Nanobody design against a DUF3343 domain-containing protein from Gudongella

Target sequence: MKREEYGIITFESTHHAMAAESYLKGQGIFTKTIPTPRDITLSCGLSIMIIKDDIERVKEFRSKGDFRSKAIYSLVIEDGNRKLEMLE

Starting nanobody (VHH) sequence: QVQLVETGGGLVQAGGSLRLSCAASGNTFNIFTMGWYRQAPGKQRELVAAISDDGRPAYADSVQGRFTISRDNAKNAVYLQMNSLTPEDTAVYFCNAFVIGGGGGPRFRDYWGQGTQVTVSS

Here is the predicted structure of the unmutated complex.
């Protein structure tokens, strides 16, 4: 049985997504920029995926205004099933 | 576990067009998010375009409206149509395949091609 957990950061614009990627990589956070998942609406088409262990650090950076974003989601994948929940 | 081979690069004059192709070997192509990245000398590798497994594209600002990413799951291929090229588009272009999960670990899995050179002369 496989269970994996990630964070997904969404944005209002591709400018914000690219700036956030640069900022987070500069903080040593591994990121992957992806097309926004189909079940997330009202966001720009680029999102950033991060690993579970970095979610709380990223939330802290966001709360301090270090980068602009629309929302942060938790993505859980278990046995090929995915569940997406908004965190903030 | 997947190998990616880019073709279609070359020399083109400003205003011209090129079409890049990326052939993927291996199974399970249909579950990958595919992407094109580029790297100019002295610069960091940057995203150009990505396309989800279900065919939804997304683009970097610098190429929006000029480049089109597409995929053909029957041929295990992804393409980048590049129009209105400028010297600023000169770079090595890399194909990328990315999948979430399936390995039991907390890390992303992605694969890279060797790259193809695109040179745009003025």

The site on this DUF3343 protein centers on strands that present the nonpolar side chains of Y6, I34, P35, L46 and M49 together with the charged K32 and E4. Target loops add F30 and R38, and a helix adds T14 and H15. The starting nanobody lays CDR2 over target P35 and reaches target Y6, K32 and M49 with CDR3.

Numbering is sequential along each chain and follows no antibody scheme. From here on, residues belong to the nanobody unless marked as the target's. Every structure, and every gain, loss or tie in binding, is a computational estimate rather than a measurement.

Round 1 changes F to D at position 98 and R to G at position 107, both in CDR3. Predicted binding is far weaker than that of the running best, the starting design. F98 lies against target K32, I34 and M49. Aspartate forms a salt bridge with the lysine but gives up the two nonpolar partners, which suggests that a charge pair is a poor substitute for the ring. Position 107 contributes little contact as either residue.

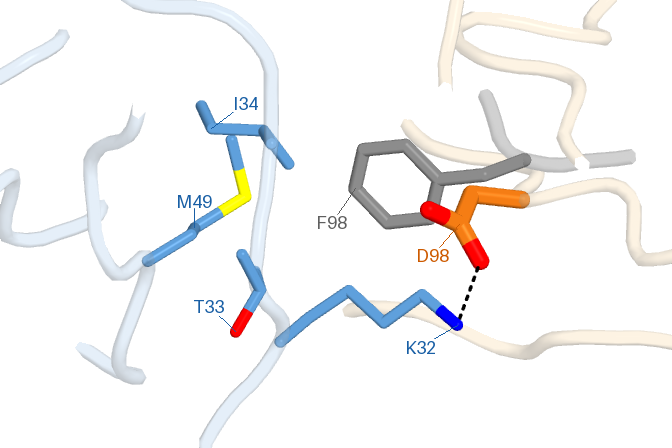
F to D at position 98, with the old side chain in gray, the new one in orange, and target K32, T33, I34 and M49 in blue. Each close-up shows one of several predicted models, with close polar atoms joined by dashes; the text counts only contacts that most of the models share.

Round 2 changes A to M at position 50, S to I at position 52 and G to Y at position 101. Computed affinity drops sharply. In CDR2, the small A50 and S52 sit against target P35, while in CDR3 the G101 backbone hydrogen bonds to target E4. The variant cannot be placed reliably on the target. Crowding is plausible, since all three residues grow, but no single change can be blamed.

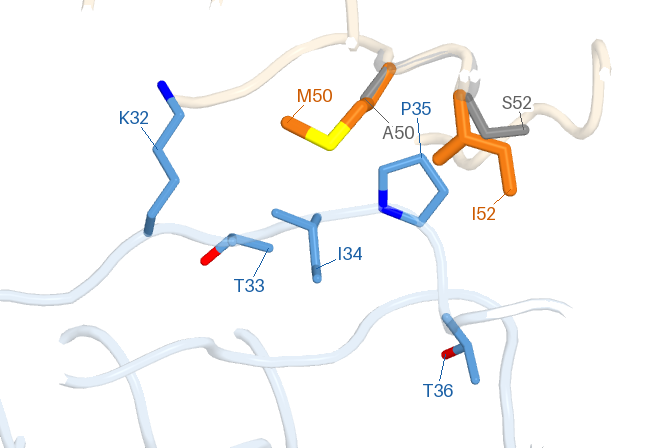
A to M at position 50 and S to I at position 52 near target I34, P35 and T36, with the variant laid onto the earlier design's pose.

Round 3 changes R to L at position 56 in CDR2, and the binder is expected to grip about as tightly as the running best, which stays in place. R56 hydrogen bonds to the backbone of target T36 but brings its positive charge close to target R38. Leucine still rests on that arginine, without the charge or the bond, so the two effects may cancel.

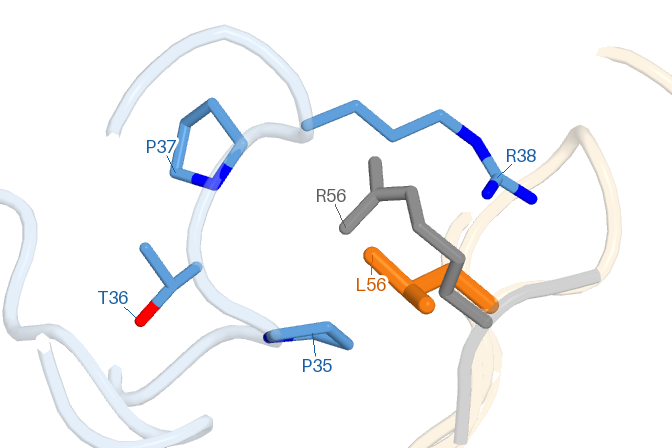
R to L at position 56, beside target T36 and R38.

Round 4 assesses S to K at position 52 with G to V at position 101. Modelled binding is much weaker than that of the running best. A long cation replaces the serine against target P35, and a branched residue replaces the flexible glycine bonded to target E4. Either could disturb the fit, but there is no trustworthy model of the complex to show how.

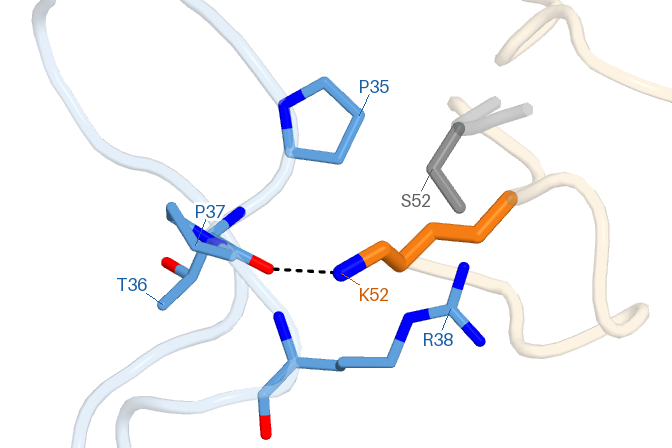
S to K at position 52, with target P35 through R38.

Round 5 changes I to F at position 100 and F to I at position 108, both in CDR3. Predicted affinity decreases. F100 keeps target Y6 and M49 but loses target I77. F108 spans target Y6, F30, K32, M49 and I50, whereas I108 reaches only target F30. The swap leaves the loop's composition intact, so the placement of the ring seems to matter beyond overall hydrophobicity.

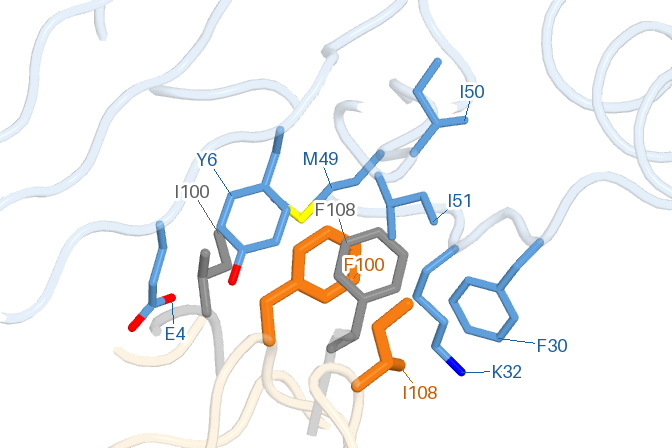
I to F at position 100 and F to I at position 108, among target Y6, F30, K32 and M49.

Round 6 pairs F to D at position 98 with G to L at position 103, and the expected grip is looser than that of the running best. D98 again gains a salt bridge to target K32 at the expense of target I34 and M49. G103 only brushes target K2 and E4, and leucine finds no lasting partner. Read alongside round 1, this points to the missing ring as the likely cost.

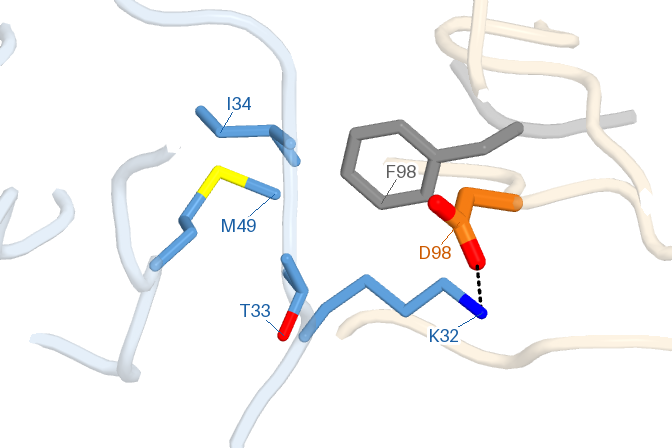
F to D at position 98, facing target K32, I34 and M49.

Round 7 changes G to R at position 102, G to P at position 103 and G to H at position 105. Computed binding is on par with that of the running best, and the changes are not kept. These CDR3 glycines only graze the target, and their replacements do no more, although F108 loses contact with target K32. This stretch probably tolerates such different residues because it lies at the fringe of the interface.

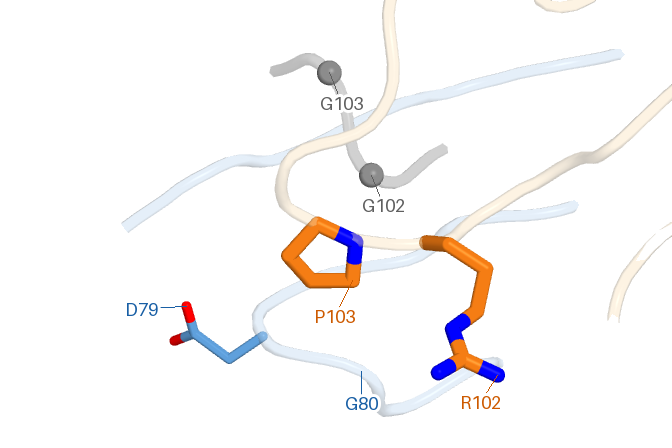
G to R at position 102 and G to P at position 103 near target D79 and G80, with the old binder laid onto the new pose.

Round 8 changes A to N at position 58, N to Y at position 96 and G to N at position 104. Predicted affinity falls steeply. Beforehand, A58 in CDR2 nestles against target P35, G45 and L46, N96 hydrogen bonds to target K32, and the G104 backbone bonds to target E4. Larger residues may not fit these spots, but the variant has no dependable bound structure and the cause remains open.

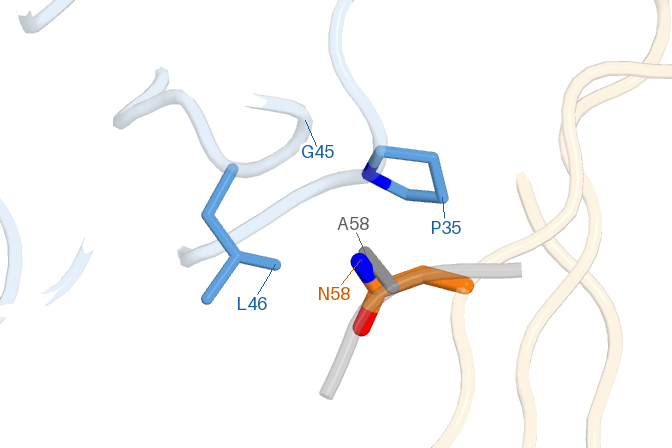
A to N at position 58, next to target P35, G45 and L46.

Round 9 changes S to Q at position 52, and the binder is predicted to hold the target more loosely than the running best does. Glutamine keeps the contact with target P35 and adds hydrogen bonds to target R38 and the backbone of target T36, while R56 loses its own bond to that backbone. The new bonds may not repay the cost of burying and ordering a longer polar side chain.

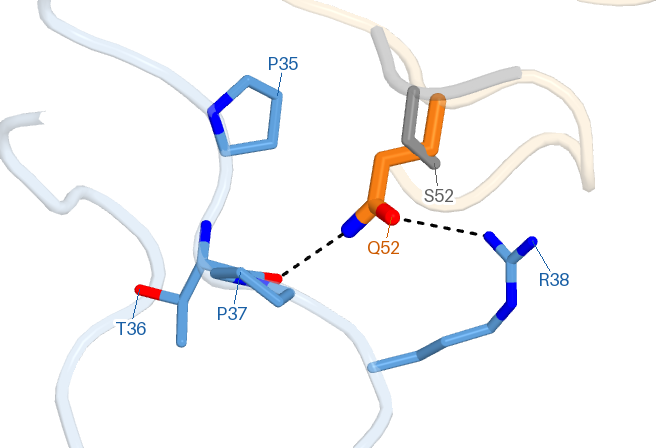
S to Q at position 52, with target P35, T36 and R38.

Round 10 assesses G to D at position 101. Modelled binding is stronger, and the variant becomes the running best. The glycine's backbone bond to target E4 disappears, and aspartate only skims target E4 and Y6, so the local contacts do not explain the gain. A shift in seating might. In CDR1, F32 now meets target M49 and R82 and the binder's T33 meets target I34, while framework contacts with target T33 and H15 lapse.

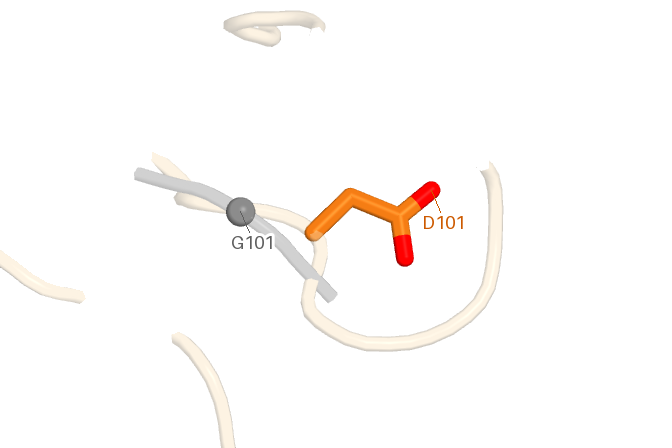
G to D at position 101, with the old binder laid onto the new pose and no target residue near enough to draw.

Round 11 changes R to F at position 107. Computed affinity decreases. The arginine has no stable partner, and the new ring makes only glancing contact with target I51. The CDR1 contacts gained in round 10 vanish, and R56 comes close to the like charge of target R38. The ring seems to unsettle the binder while burying little of itself.

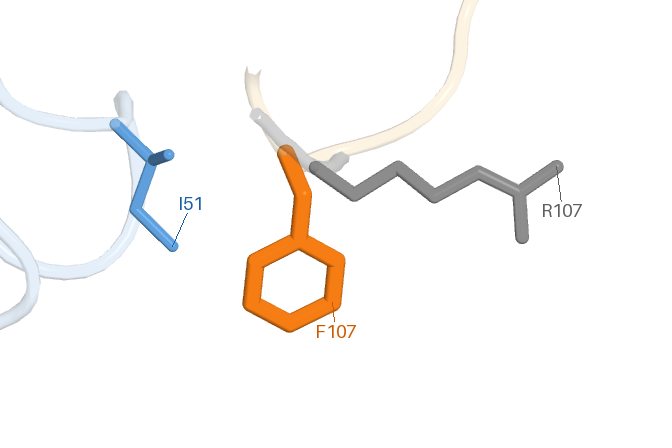
R to F at position 107, near target I51.

Round 12 repeats I to F at position 100 and F to I at position 108, now with D101 present. The expected grip is far looser than that of the running best. F100 adds target L75 and I77 to the isoleucine's contacts, but I108 loses the whole patch of target Y6, F30, M49, I50 and I51. Broader packing at position 100 apparently cannot make up for that loss.

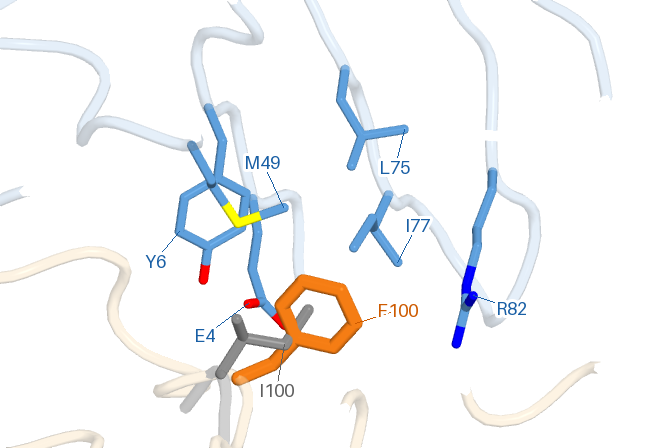
I to F at position 100, among target Y6, M49, L75 and I77.

Round 13 changes D to F at position 54, Y to L at position 59 and D to N at position 110. Predicted binding is far weaker than that of the running best. The two CDR2 positions are marginal contacts before and after. In CDR3, D110 forms a salt bridge with target K32 that neutral asparagine cannot retain. This is the likeliest cause, though it is not tested alone.

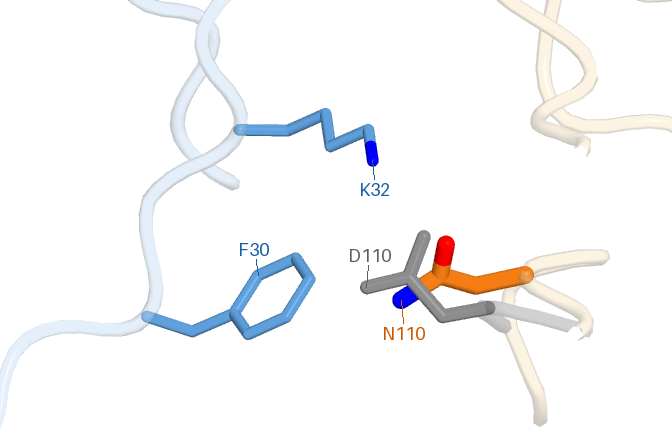
D to N at position 110, beside target F30 and K32.

Round 14 changes R to M at position 56 and R to V at position 107. Modelled affinity increases, and both changes enter the running best. Methionine gives up the bond to the backbone of target T36 but still lies along target R38, now without a competing charge. V107 lightly touches target Y6, where arginine had no regular contact. Shedding positive charge may help, but leucine at position 56 only tied in round 3, and neither change can take sole credit.

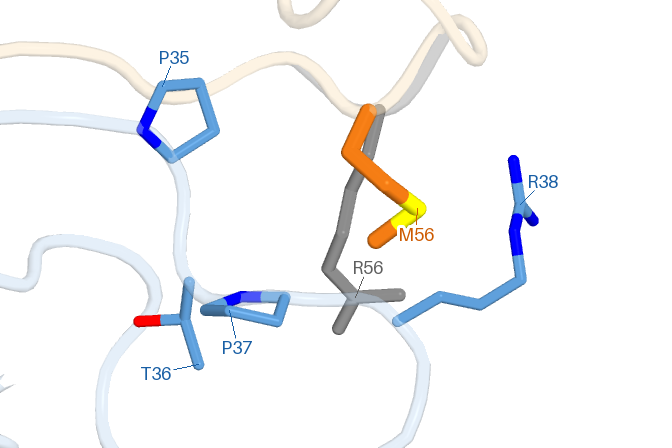
R to M at position 56, alongside target T36 and R38.

Round 15 changes D to G at position 101, and the binder is expected to grip more loosely than the running best. In that design D101 has a salt bridge to target K2. Glycine trades it for a backbone hydrogen bond to target Y6. I100 regains target M49 and I77, but F32 and the binder's T33 lose their packing. The lost bridge, the altered seating or both could be responsible.

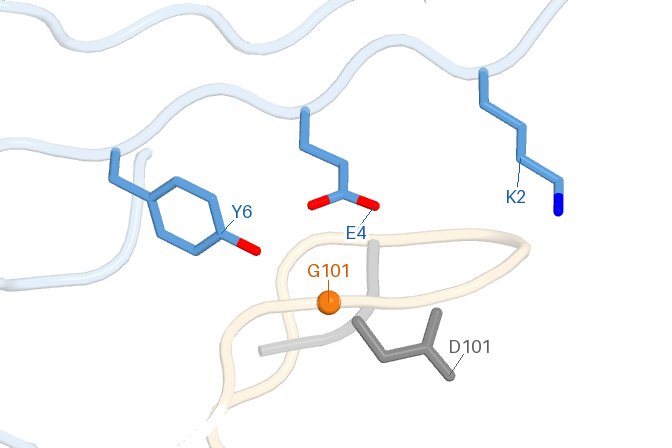
D to G at position 101, with target K2, E4 and Y6.

Round 16 changes F to A at position 32, D to G at position 101 and F to Y at position 108. Computed binding is stronger than that of the running best, and all three are carried forward. A32 lets go of target M49 and R82. G101 exchanges the salt bridge for backbone bonds to target E4 and Y6, and I100 picks up target M49 and I77. Y108 covers less than phenylalanine did, keeping target F30 and I51. Since the glycine alone lost ground, its value seems to depend on the accompanying changes, which may let CDR3 settle along the target's strand.

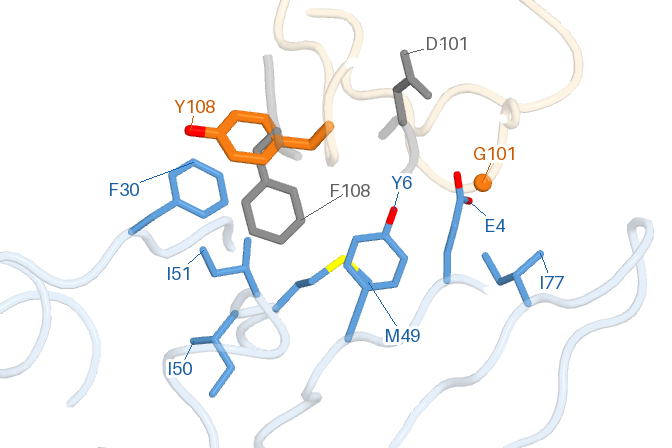
F to Y at position 108 and D to G at position 101, with target E4, Y6, F30 and I51.

Round 17 changes A to R at position 58 and Y to F at position 108. Predicted affinity decreases greatly. A58 fits against target P35 and L46 and Y108 against target F30 and I51, but the variant yields no convincing bound arrangement. Earlier designs accommodate F108, so the bulky arginine is the more probable cause.

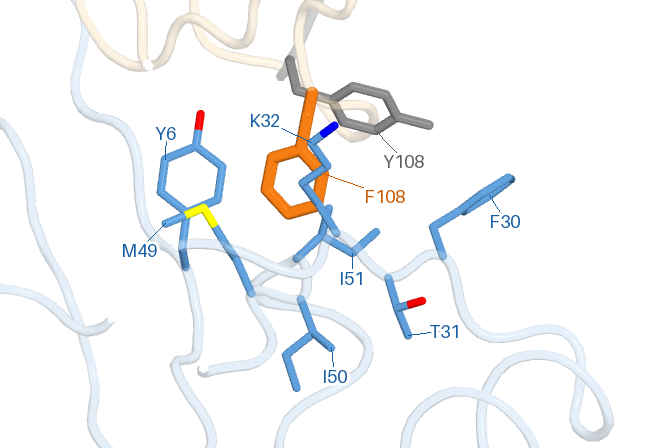
Y to F at position 108, among target Y6, F30, M49 and I51.

Round 18 changes T to S at position 33, G to Y at position 55 and V to Q at position 107. The modelled grip is much looser than that of the running best. Positions 33 and 55 remain peripheral. V107 by now presses on target Y6 and I51 and bonds to that tyrosine through its backbone. Glutamine keeps the tyrosine but loses target I51, and G101 loses its bond to target Y6. A compact nonpolar residue may suit this spot better, though the other changes could contribute.

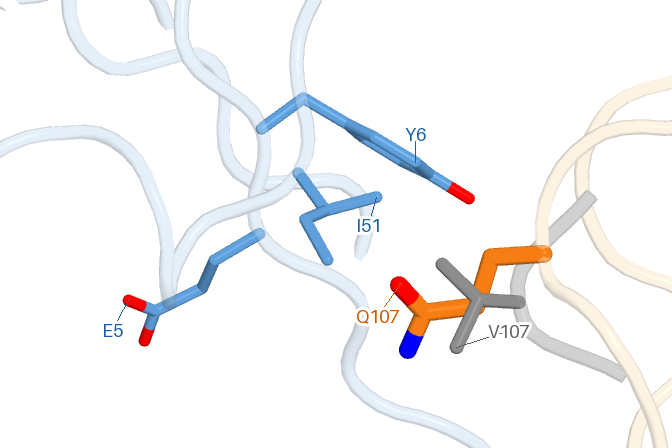
V to Q at position 107, next to target E5, Y6 and I51.

Round 19 changes G to E at position 55, I to V at position 100 and Y to R at position 108. Predicted binding is weaker than that of the running best. E55 only grazes target R38 despite its opposite charge, and V100 keeps the isoleucine's partners. R108 leaves target F30 and I51, while G101 and V107 lose their bonds to target Y6. The aromatic ring may therefore help hold the rest of the loop in place.

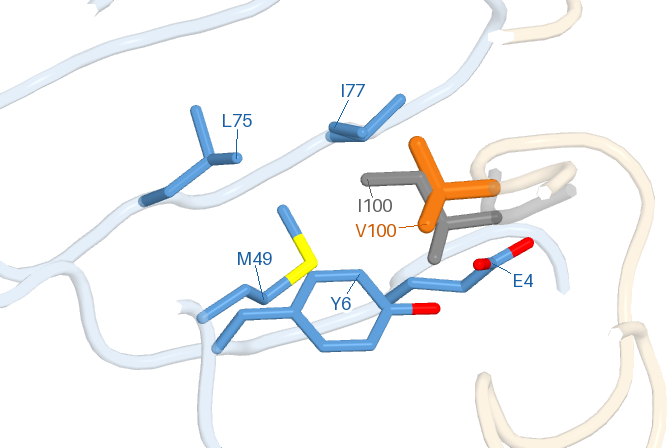
I to V at position 100, among target Y6, M49 and I77.

The overall best is the round 16 design, with a confidently modelled interface and far stronger predicted binding than the start. Its net changes are F to A at position 32, R to M at position 56, R to V at position 107 and F to Y at position 108.

Final sequence: QVQLVETGGGLVQAGGSLRLSCAASGNTFNIATMGWYRQAPGKQRELVAAISDDGMPAYADSVQGRFTISRDNAKNAVYLQMNSLTPEDTAVYFCNAFVIGGGGGPVYRDYWGQGTQVTVSS

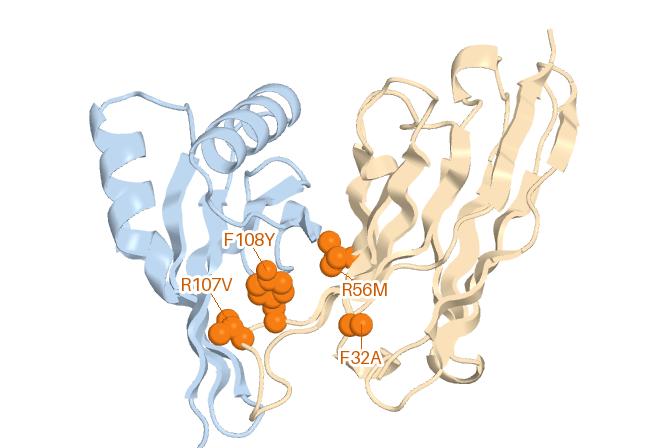
The final complex, with the target in pale blue, the binder in pale orange, and side chains that differ from the start as orange spheres.

The predictions favor a CDR3 that covers the target's nonpolar patch, with F98 on target F30, K32 and M49, an aliphatic residue at position 100 on target Y6, M49 and I77, valine at position 107, and an aromatic ring at position 108 on target F30 and I51. Target K32 is met by hydrogen bonds from N96 and framework Y37 and by the negative charge of D110. The backbones of G101 and V107 fasten the loop to target Y6, although the choice of glycine or aspartate at position 101 depends on the surrounding sequence.

In CDR2, the predictions favor small residues at positions 50, 52 and 58 around target P35, with the uncharged M56 and acidic D54 beside target R38. They disfavor added bulk around that proline, loss of the ring at position 98 or 108, and removal of the charge at position 110, though most of this evidence comes from combined changes. A new salt bridge or hydrogen bond is not a dependable gain when it displaces existing contacts.